Q: The target is the GIY-YIG domain-containing protein from Nitrosotalea, and the binder is a 64-residue minibinder.
Target sequence: MSYSDWMPFNKENIGKVPIKAGVYFLGSEHETTYIGASNNIHERLEEHMNSTDVCIKGTVSFCYHETLFPEAEEEKQLTAFQYEHGRLPKCNKSK
Starting binder: SRRALVRRAMANARVRRREREMMRWLALVKKYRESSSEDARAYRRRFIEAHDLFIEASEEVLAQ

This is the structural model for those sequences.
């Protein structure tokens, strides 16, 4: 399965996200800021759109990848980010 | 067929083995999440590799 292109973080684009298990990436203008997973990535992205978390509210773009193994893939993507950047994405570190 | 049943059983066993291997490295990754040591970086690389092997084995089962 392939990753989606990065797209603007808005209701229109979230509406196109399938109701499927997967991982997703939230981004600012300059970096990936959050990596998450869900058995329903459509619903989870809607929740983030309505988030009151200050870090998440800075999201301007997102992409996603469908997977039958969302928990394992999330851990892999967090670990790969950490291997490359020496830290977790900033919104994952805020808890 | 019996040959197909054996192949599927072997493929499932491979998935379980890859999962156990992946989970062992993940435990180390989590334990040393805040560390910048060479050992911690090696655990991360090993986990990434083990994860990819687990996905490969799992996709073989799904493809039949």
């Amino acid at each position: 399965m392939s990753y989606s292109d990065w797209m603007p973080f808005n209701k229109e684009n979230i509406g196109k996200v399938p109701i499927k298990a997967g991982v997703y990436f939230l981004g600012s203008e300059h970096e990936t800021t959050y990596i998450g997973a869900s058995n329903n990535i459509h619903e989870r992205l809607e929740e983030h759109m309505n988030s009151t978390d200050v870090c998440i509210k800075g999201t301007v773009s997102f992409c996603y990848h469908e997977t039958l193994f969302p928990e394992a893939e999330e851990e892999k993507q967090l670990t790969a980010f950490q291997y490359e950047h020496g830290r977790l994405p900033k919104c994952n570190k805020s808890k | 067929s019996r040959r197909a049943l054996v192949r599927r059983a072997m493929a499932n066993a491979r998935v379980r083995r890859r999962e156990r291997e992946m989970m062992r490295w993940l435990a180390l990754v989590k334990k040393y999440r805040e560390s910048s040591s060479e050992d911690a970086r090696a655990y991360r690389r090993r986990f990434i590799e083990a994860h990819d092997l687990f996905i490969e084995a799992s996709e073989e089962v799904l493809a039949q």
Both the complexes and the rankings discussed here come from computer modelling, not from measurement. The first design joins two mutations in the binder's helix 3, R44->P + L62->I. How does it compare with the start?

A: It ranks far lower, so the starting sequence stays the working design. Binder R44 lies along target T79 and Q82 and hydrogen-bonds to Q82, while L62 only grazes target L68. With both changed, the model finds no placement it trusts. Proline tends to break a helix and cannot replace arginine's hydrogen bond, so it is the likelier culprit, though the pair was not separated.

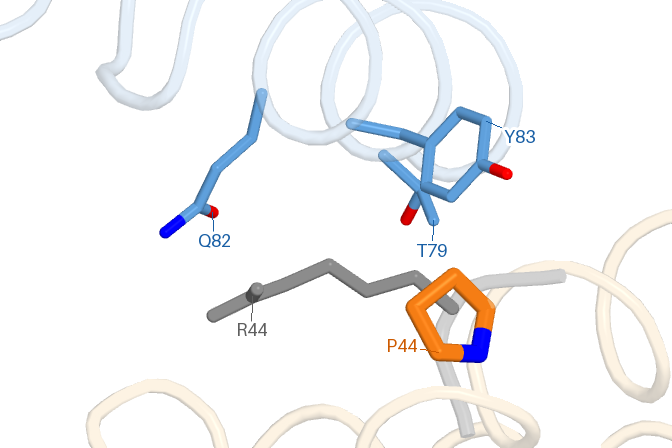
Close-up of R44->P, with the old side chain in gray, the new one in orange and target residues T79, Q82 and Y83 in blue. The close-ups each come from a single predicted structure, whose polar contacts are dashed; the discussion ignores those that don't recur across predictions.

Q: From the same starting sequence, E19->H changes a residue in helix 2 of the binder. What happens?

A: This design ranks lower, and the mutation is dropped. Neither the glutamate nor the histidine holds a steady contact with the target, so the interface does not explain the drop. The swap does remove a negative charge from a very arginine-rich stretch of the binder, which may matter to the binder itself.

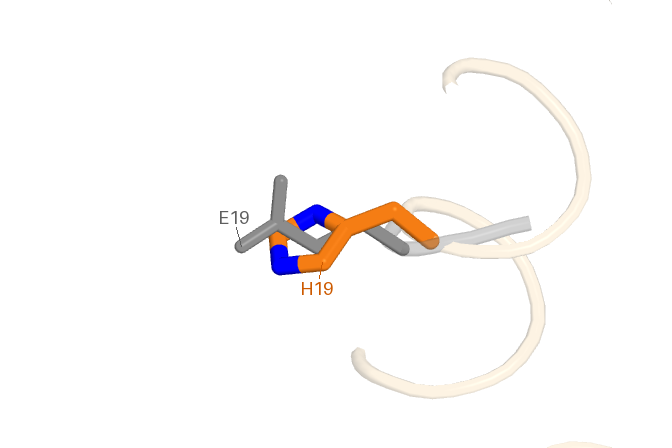
Close-up of E19->H, with no target residue close enough to be drawn.

Q: K30->V is also in helix 2. How does it do on the starting sequence?

A: Far lower in the ranking, so K30 stays. The lysine forms a salt bridge with target E75. Valine is uncharged and cannot, and the model no longer gives a trustworthy placement. Losing the only partner this side chain had for an acidic residue is a reasonable explanation.

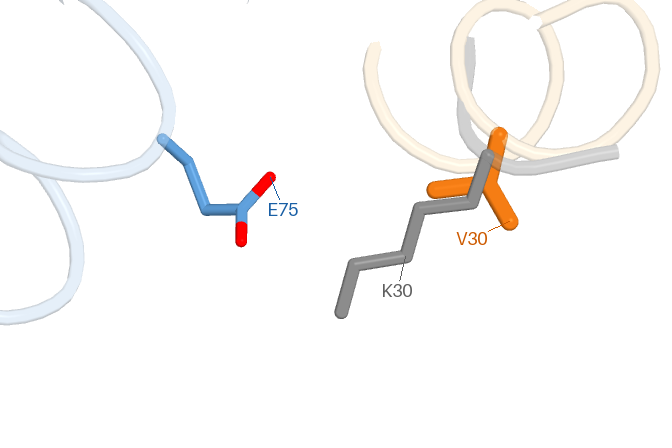
Close-up of K30->V beside target residue E75.

Q: R33 sits in the loop between binder helices 2 and 3. What does R33->E do?

A: It drops the design far down the ranking and is not kept. R33 makes a salt bridge with target E75, rests against target L88, and hydrogen-bonds to target Q82 through its own backbone. Only the backbone bond survives. Elsewhere, binder R44 gains contact with target Y83 but loses its hydrogen bond to Q82, and binder L62 now touches target F69. Those gains do not make up the loss, probably because the new glutamate faces E75 with a like charge.

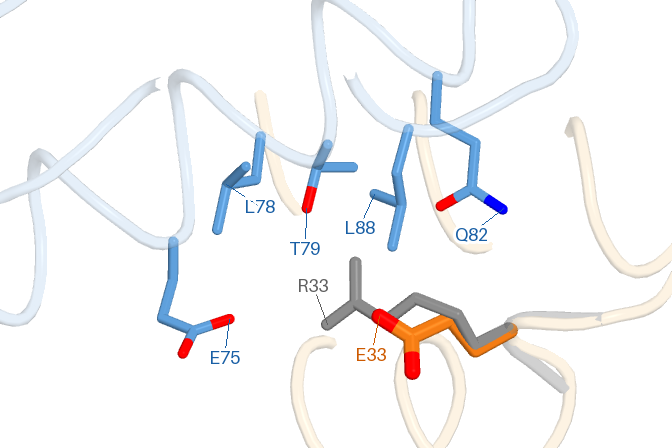
Close-up of R33->E with target residues E75, L78, T79, Q82 and L88.

Q: Next is R41->Q, near the beginning of helix 3, still on the starting sequence. What is the result?

A: It ranks higher, and Q41 joins the working design. The direct contacts are unchanged in kind: arginine and glutamine both hydrogen-bond to the backbone of target Y83 and lie against that residue. The one recorded addition is that binder R44 now also touches Y83. That may help, but it is thin evidence for why the ranking rises.

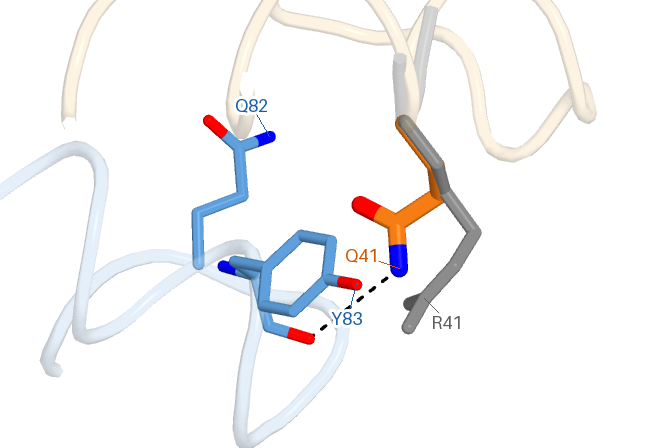
Close-up of R41->Q with target residues Q82 and Y83.

Q: With Q41 in place, R44->Q + F47->Q changes two helix 3 residues together. Where does that design land?

A: It ranks far lower than the working design, which stays as it was. Q44 still touches target T79 and Y83 but loses the hydrogen bond to Q82. F47 covers target E75, K76 and T79, whereas Q47 reaches only T79. The binder also shifts, and Q41 loses its bond to the Y83 backbone. Replacing a large aromatic ring with a smaller polar chain probably costs packing, but the two mutations cannot be told apart here.

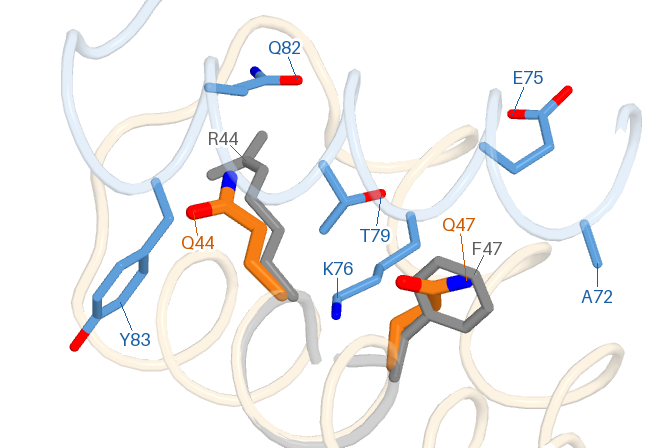
Close-up of R44->Q + F47->Q with target residues A72, E75, K76, T79, Q82 and Y83.

Q: S36->N falls in the same binder loop as R33. What does it do to the working design?

A: The two rank about level, so S36 is retained. The serine has no steady contact, while the asparagine hydrogen-bonds to the backbone of target G86 and rests against it. A new contact is therefore not automatically a predicted gain; a polar group may give up about as much with water as it wins from the target.

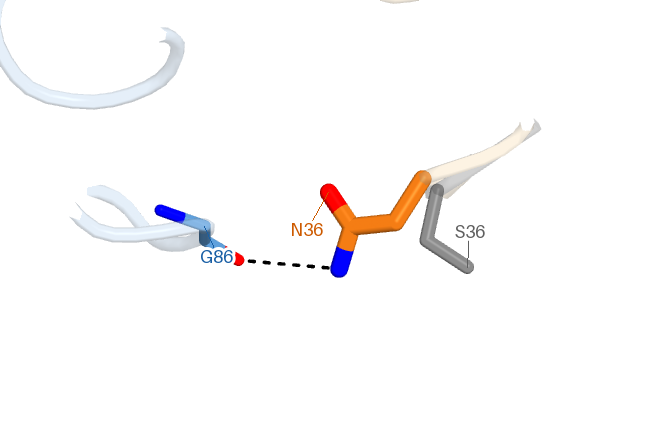
Close-up of S36->N with target residue G86.

Q: Now R44->G + I55->V, both in helix 3, on the same working design. How does the pair fare?

A: It falls far below the working design and is set aside. R44 had been touching target T79, Q82 and Y83 and bonding to Q82; I55 had been resting on target F69. The model offers no dependable placement for the double mutant. Glycine removes the whole side chain and tends to loosen a helix, whereas valine is only a slightly smaller greasy residue, so glycine looks the likelier cause, without proof.

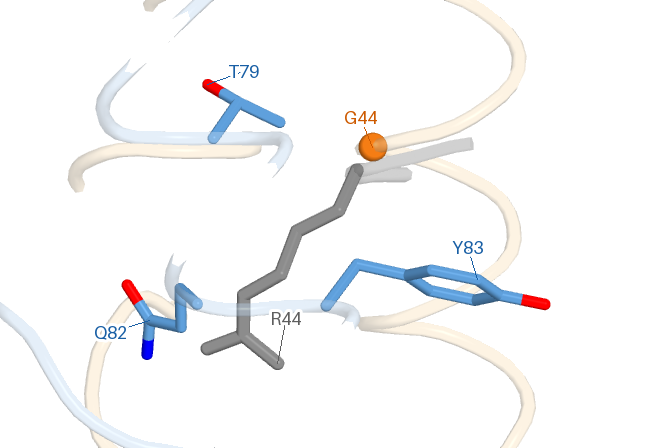
Close-up of R44->G with target residues T79, Q82 and Y83.

Q: H51->F + E59->D again alters helix 3 at two places. What is the outcome?

A: This design ranks higher, and both F51 and D59 are carried forward. H51 touched target A72 and K76 and hydrogen-bonded to target E73. F51 gives up that bond but packs against all three residues. Residue 59 has no steady target contact in either form. The larger greasy ring at 51 may account for the gain, yet the mutations arrived together, so the credit stays shared.

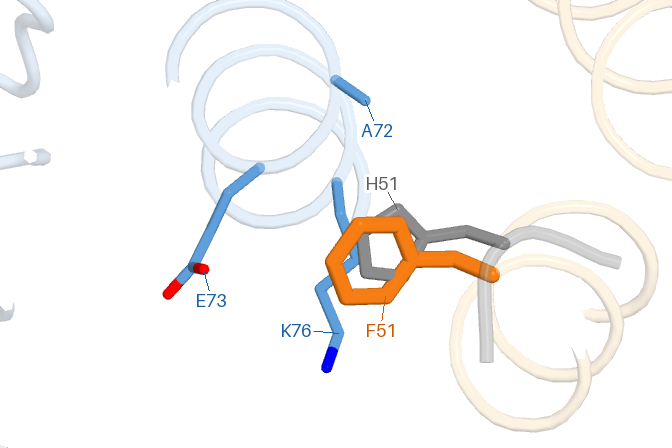
Close-up of H51->F with target residues A72, E73 and K76.

Q: On the working design with Q41, F51 and D59, consider R45->F in helix 3. Does the ranking move?

A: Hardly: the two designs are about even, and R45 stays. Arginine and phenylalanine both lie against target Y83. An aromatic ring can do that job as well as arginine's long chain, which suggests that the contact does not depend on charge.

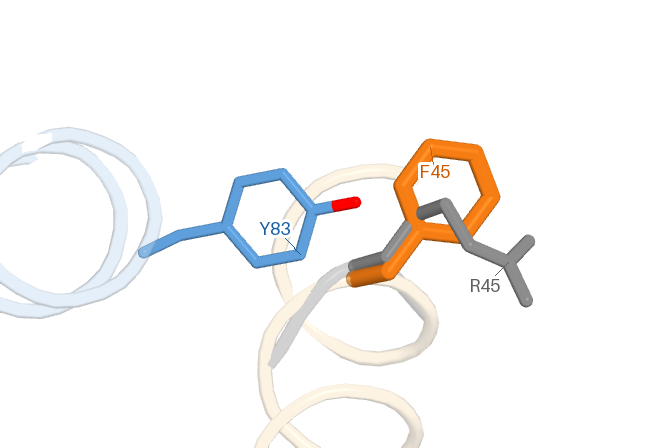
Close-up of R45->F with target residue Y83.

Q: What about F54->M, further along helix 3?

A: It ranks far lower, so F54 remains. The phenylalanine packs against target F69; with methionine, the model has no reliable placement to show. Methionine is greasy too, but it lacks an aromatic ring, and that may be what this spot misses.

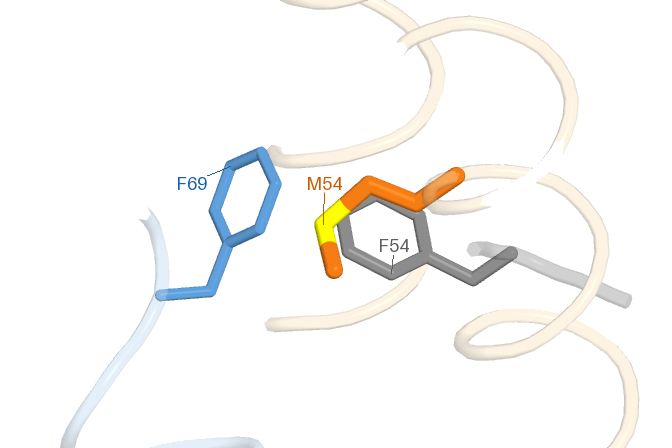
Close-up of F54->M with target residue F69.

Q: R45->Q + I55->T puts two polar residues into helix 3 of the working design. What follows?

A: A ranking far below the working design, and neither is kept. Q45 only skims target Y83, and T55 loses I55's steady contact with target F69. Binder K30 does come to rest on target E75, without rescuing the design. Both new side chains are shorter than the old ones and cover less of the target, which fits the result, but their shares cannot be divided.

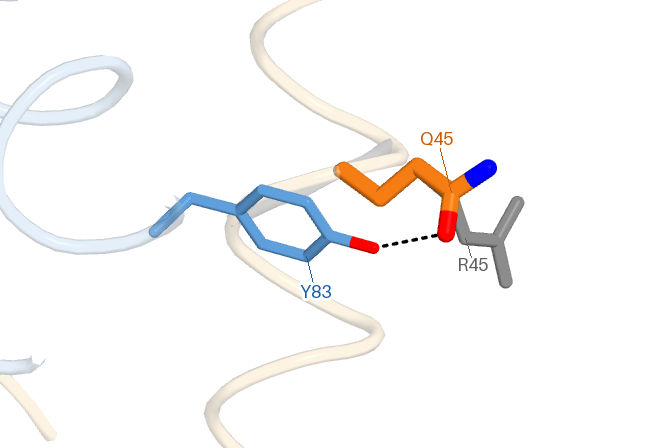
Close-up of R45->Q with target residue Y83.

Q: Then R33->H + D52->N, one in the loop and one in helix 3. How does that compare?

A: It also ranks far lower, and the working design is unchanged. R33 had its salt bridge with target E75, its contact with L88, and hydrogen bonds to Q82 from both side chain and backbone; H33 keeps only the backbone one. D52 had a salt bridge with target K76, which N52 barely meets. Binder R44 also loses its bond to Q82, and R45 its contact with Y83. Weakened charge pairing is the likely theme, though the blame cannot be split.

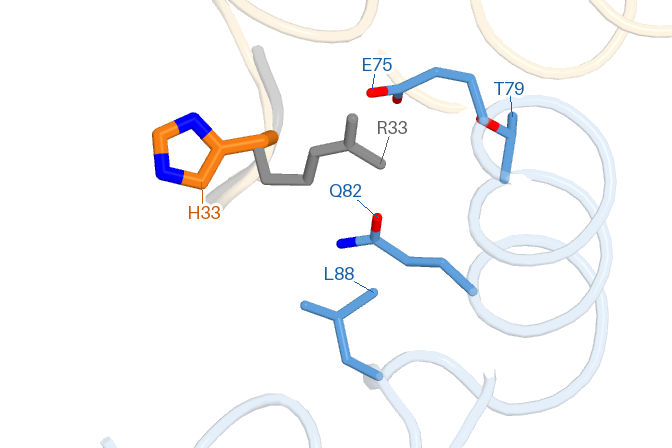
Close-up of R33->H with target residues E75, T79, Q82 and L88.

Q: R45->M returns to the residue beside target Y83. What does the prediction say?

A: The design ranks about the same, so R45 stays. Methionine, like arginine, lies against Y83. A long or bulky side chain seems to be enough here, whether or not it is charged.

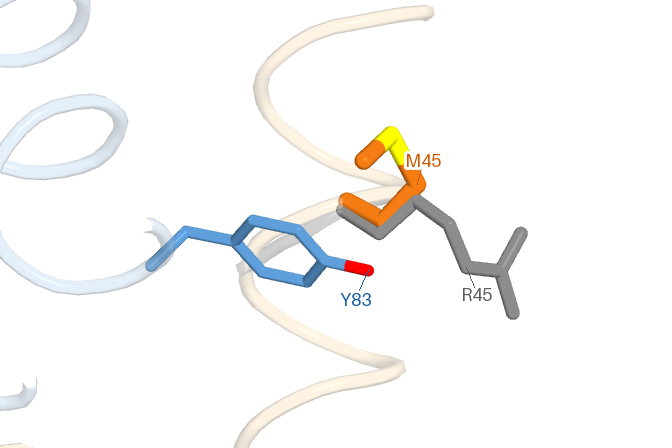
Close-up of R45->M with target residue Y83.

Q: Position 41 now holds glutamine. What does Q41->E do?

A: It sends the design far down the ranking, and Q41 is kept. Glutamine hydrogen-bonds to the backbone of target Y83 and packs on that residue; with glutamate, no trustworthy placement emerges. The two are nearly the same size, so the added negative charge is the probable problem.

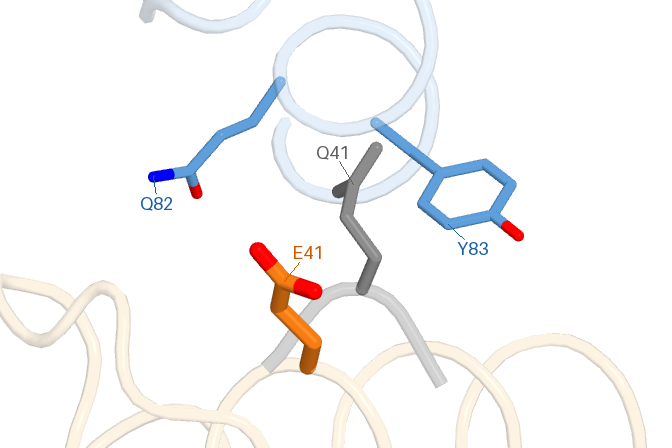
Close-up of Q41->E with target residues Q82 and Y83.

Q: N12->D lies in the loop between binder helices 1 and 2. How does it rank on the working design?

A: Higher, so D12 joins Q41, F51 and D59. Residue 12 itself has no steady target contact before or after. The change appears at binder R2, which now packs on target A21 and hydrogen-bonds to target N39 and to the backbone of target L68. The benefit may come through R2, but the contacts do not show how D12 brings it about.

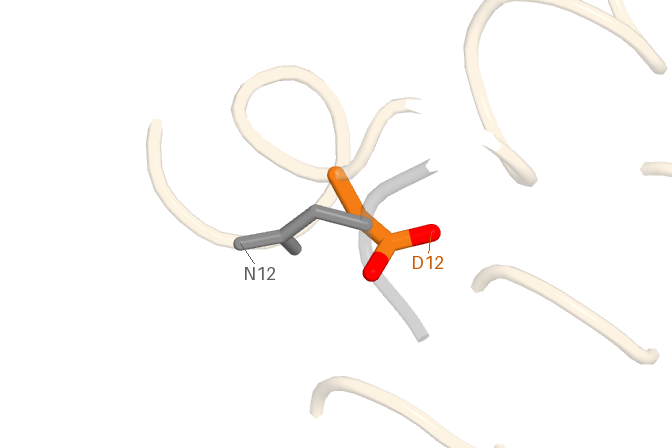
Close-up of N12->D, with no target residue close enough to be drawn.

Q: With D12 included, F54->W replaces one aromatic residue with a larger one. What is the effect?

A: The design ranks far lower, and F54 stays again. W54 still packs on target F69 and adds target A72, but binder R2 loses its contacts with A21, N39 and the L68 backbone. The extra bulk may disturb how the binder sits, so an aromatic ring alone is not sufficient at this position.

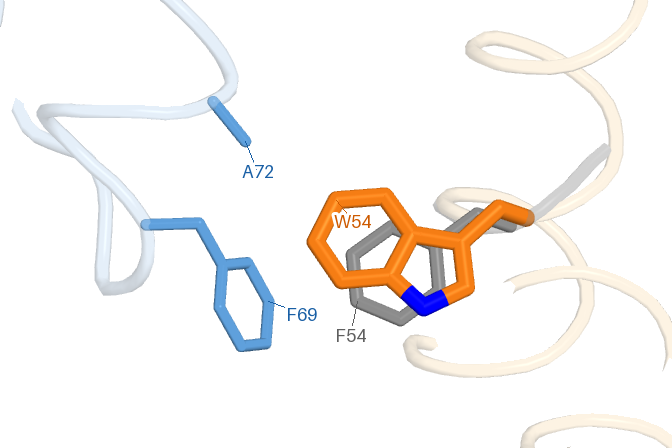
Close-up of F54->W with target residues F69 and A72.

Q: Q41->R puts the starting residue back at position 41, in the current working design. Where does it rank?

A: About level, so Q41 stays. Arginine makes the same hydrogen bond to the Y83 backbone and the same packing, while binder R44 loses its touch on Y83. That extra touch therefore seems to carry little weight, and glutamine's earlier advantage looks dependent on the rest of the sequence.

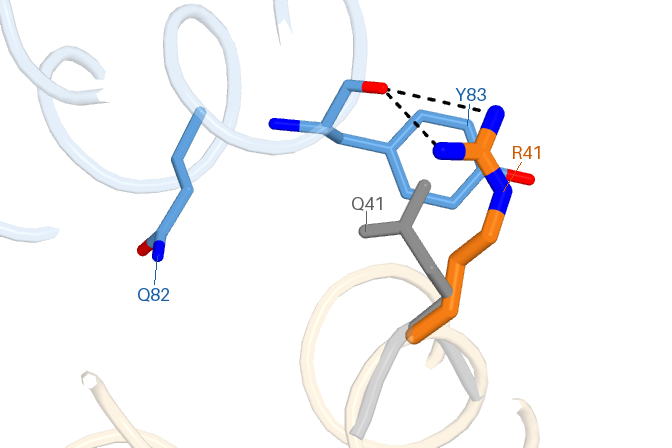
Close-up of Q41->R with target residues Q82 and Y83.

Q: That was the last design. Which sequence is best overall?

A: The working design with N12->D, R41->Q, H51->F and E59->D, which is predicted to rank far higher than the start.
Final binder: SRRALVRRAMADARVRRREREMMRWLALVKKYRESSSEDAQAYRRRFIEAFDLFIEASDEVLAQ

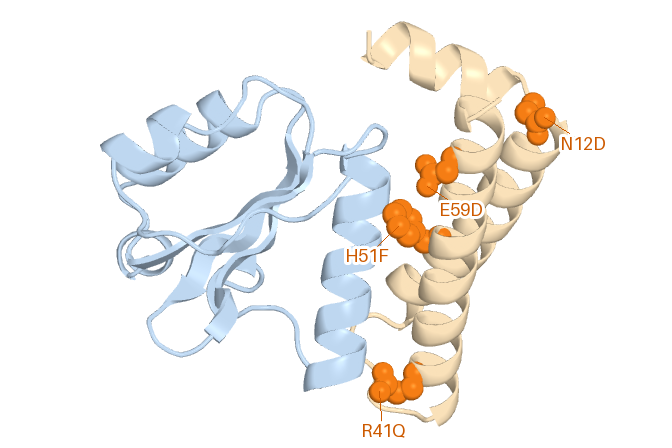
The whole final complex, with the target in pale blue, the binder in pale orange and the side chains that differ from the start as orange spheres.

Q: What does this target want from a binder?

A: The predictions favor positive charge facing target E75: K30 and R33 both pair with it, and valine at 30 or glutamate at 33 costs a great deal. Histidine at 33 also fares badly, though only tested alongside D52->N, so keeping D52 opposite target K76 is sensible rather than proven.

Against target F69, position 54 favors phenylalanine specifically, since methionine and tryptophan both fall far behind. I55 shares that surface, but was only changed in company. Beside target Y83, position 41 accepts glutamine or arginine and should avoid glutamate. Position 45 tolerates arginine, phenylalanine or methionine; glutamine is doubtful, having failed only as part of a pair.

R44 and F47 are best left alone, as every design that changed them ranked far lower, always with a second mutation present. A phenylalanine at 51, over target A72, E73 and K76, is favored with the same reservation. Finally, residues away from the interface deserve care: E19->H hurts and N12->D helps without either touching the target, while the new contact from S36->N brings no predicted gain.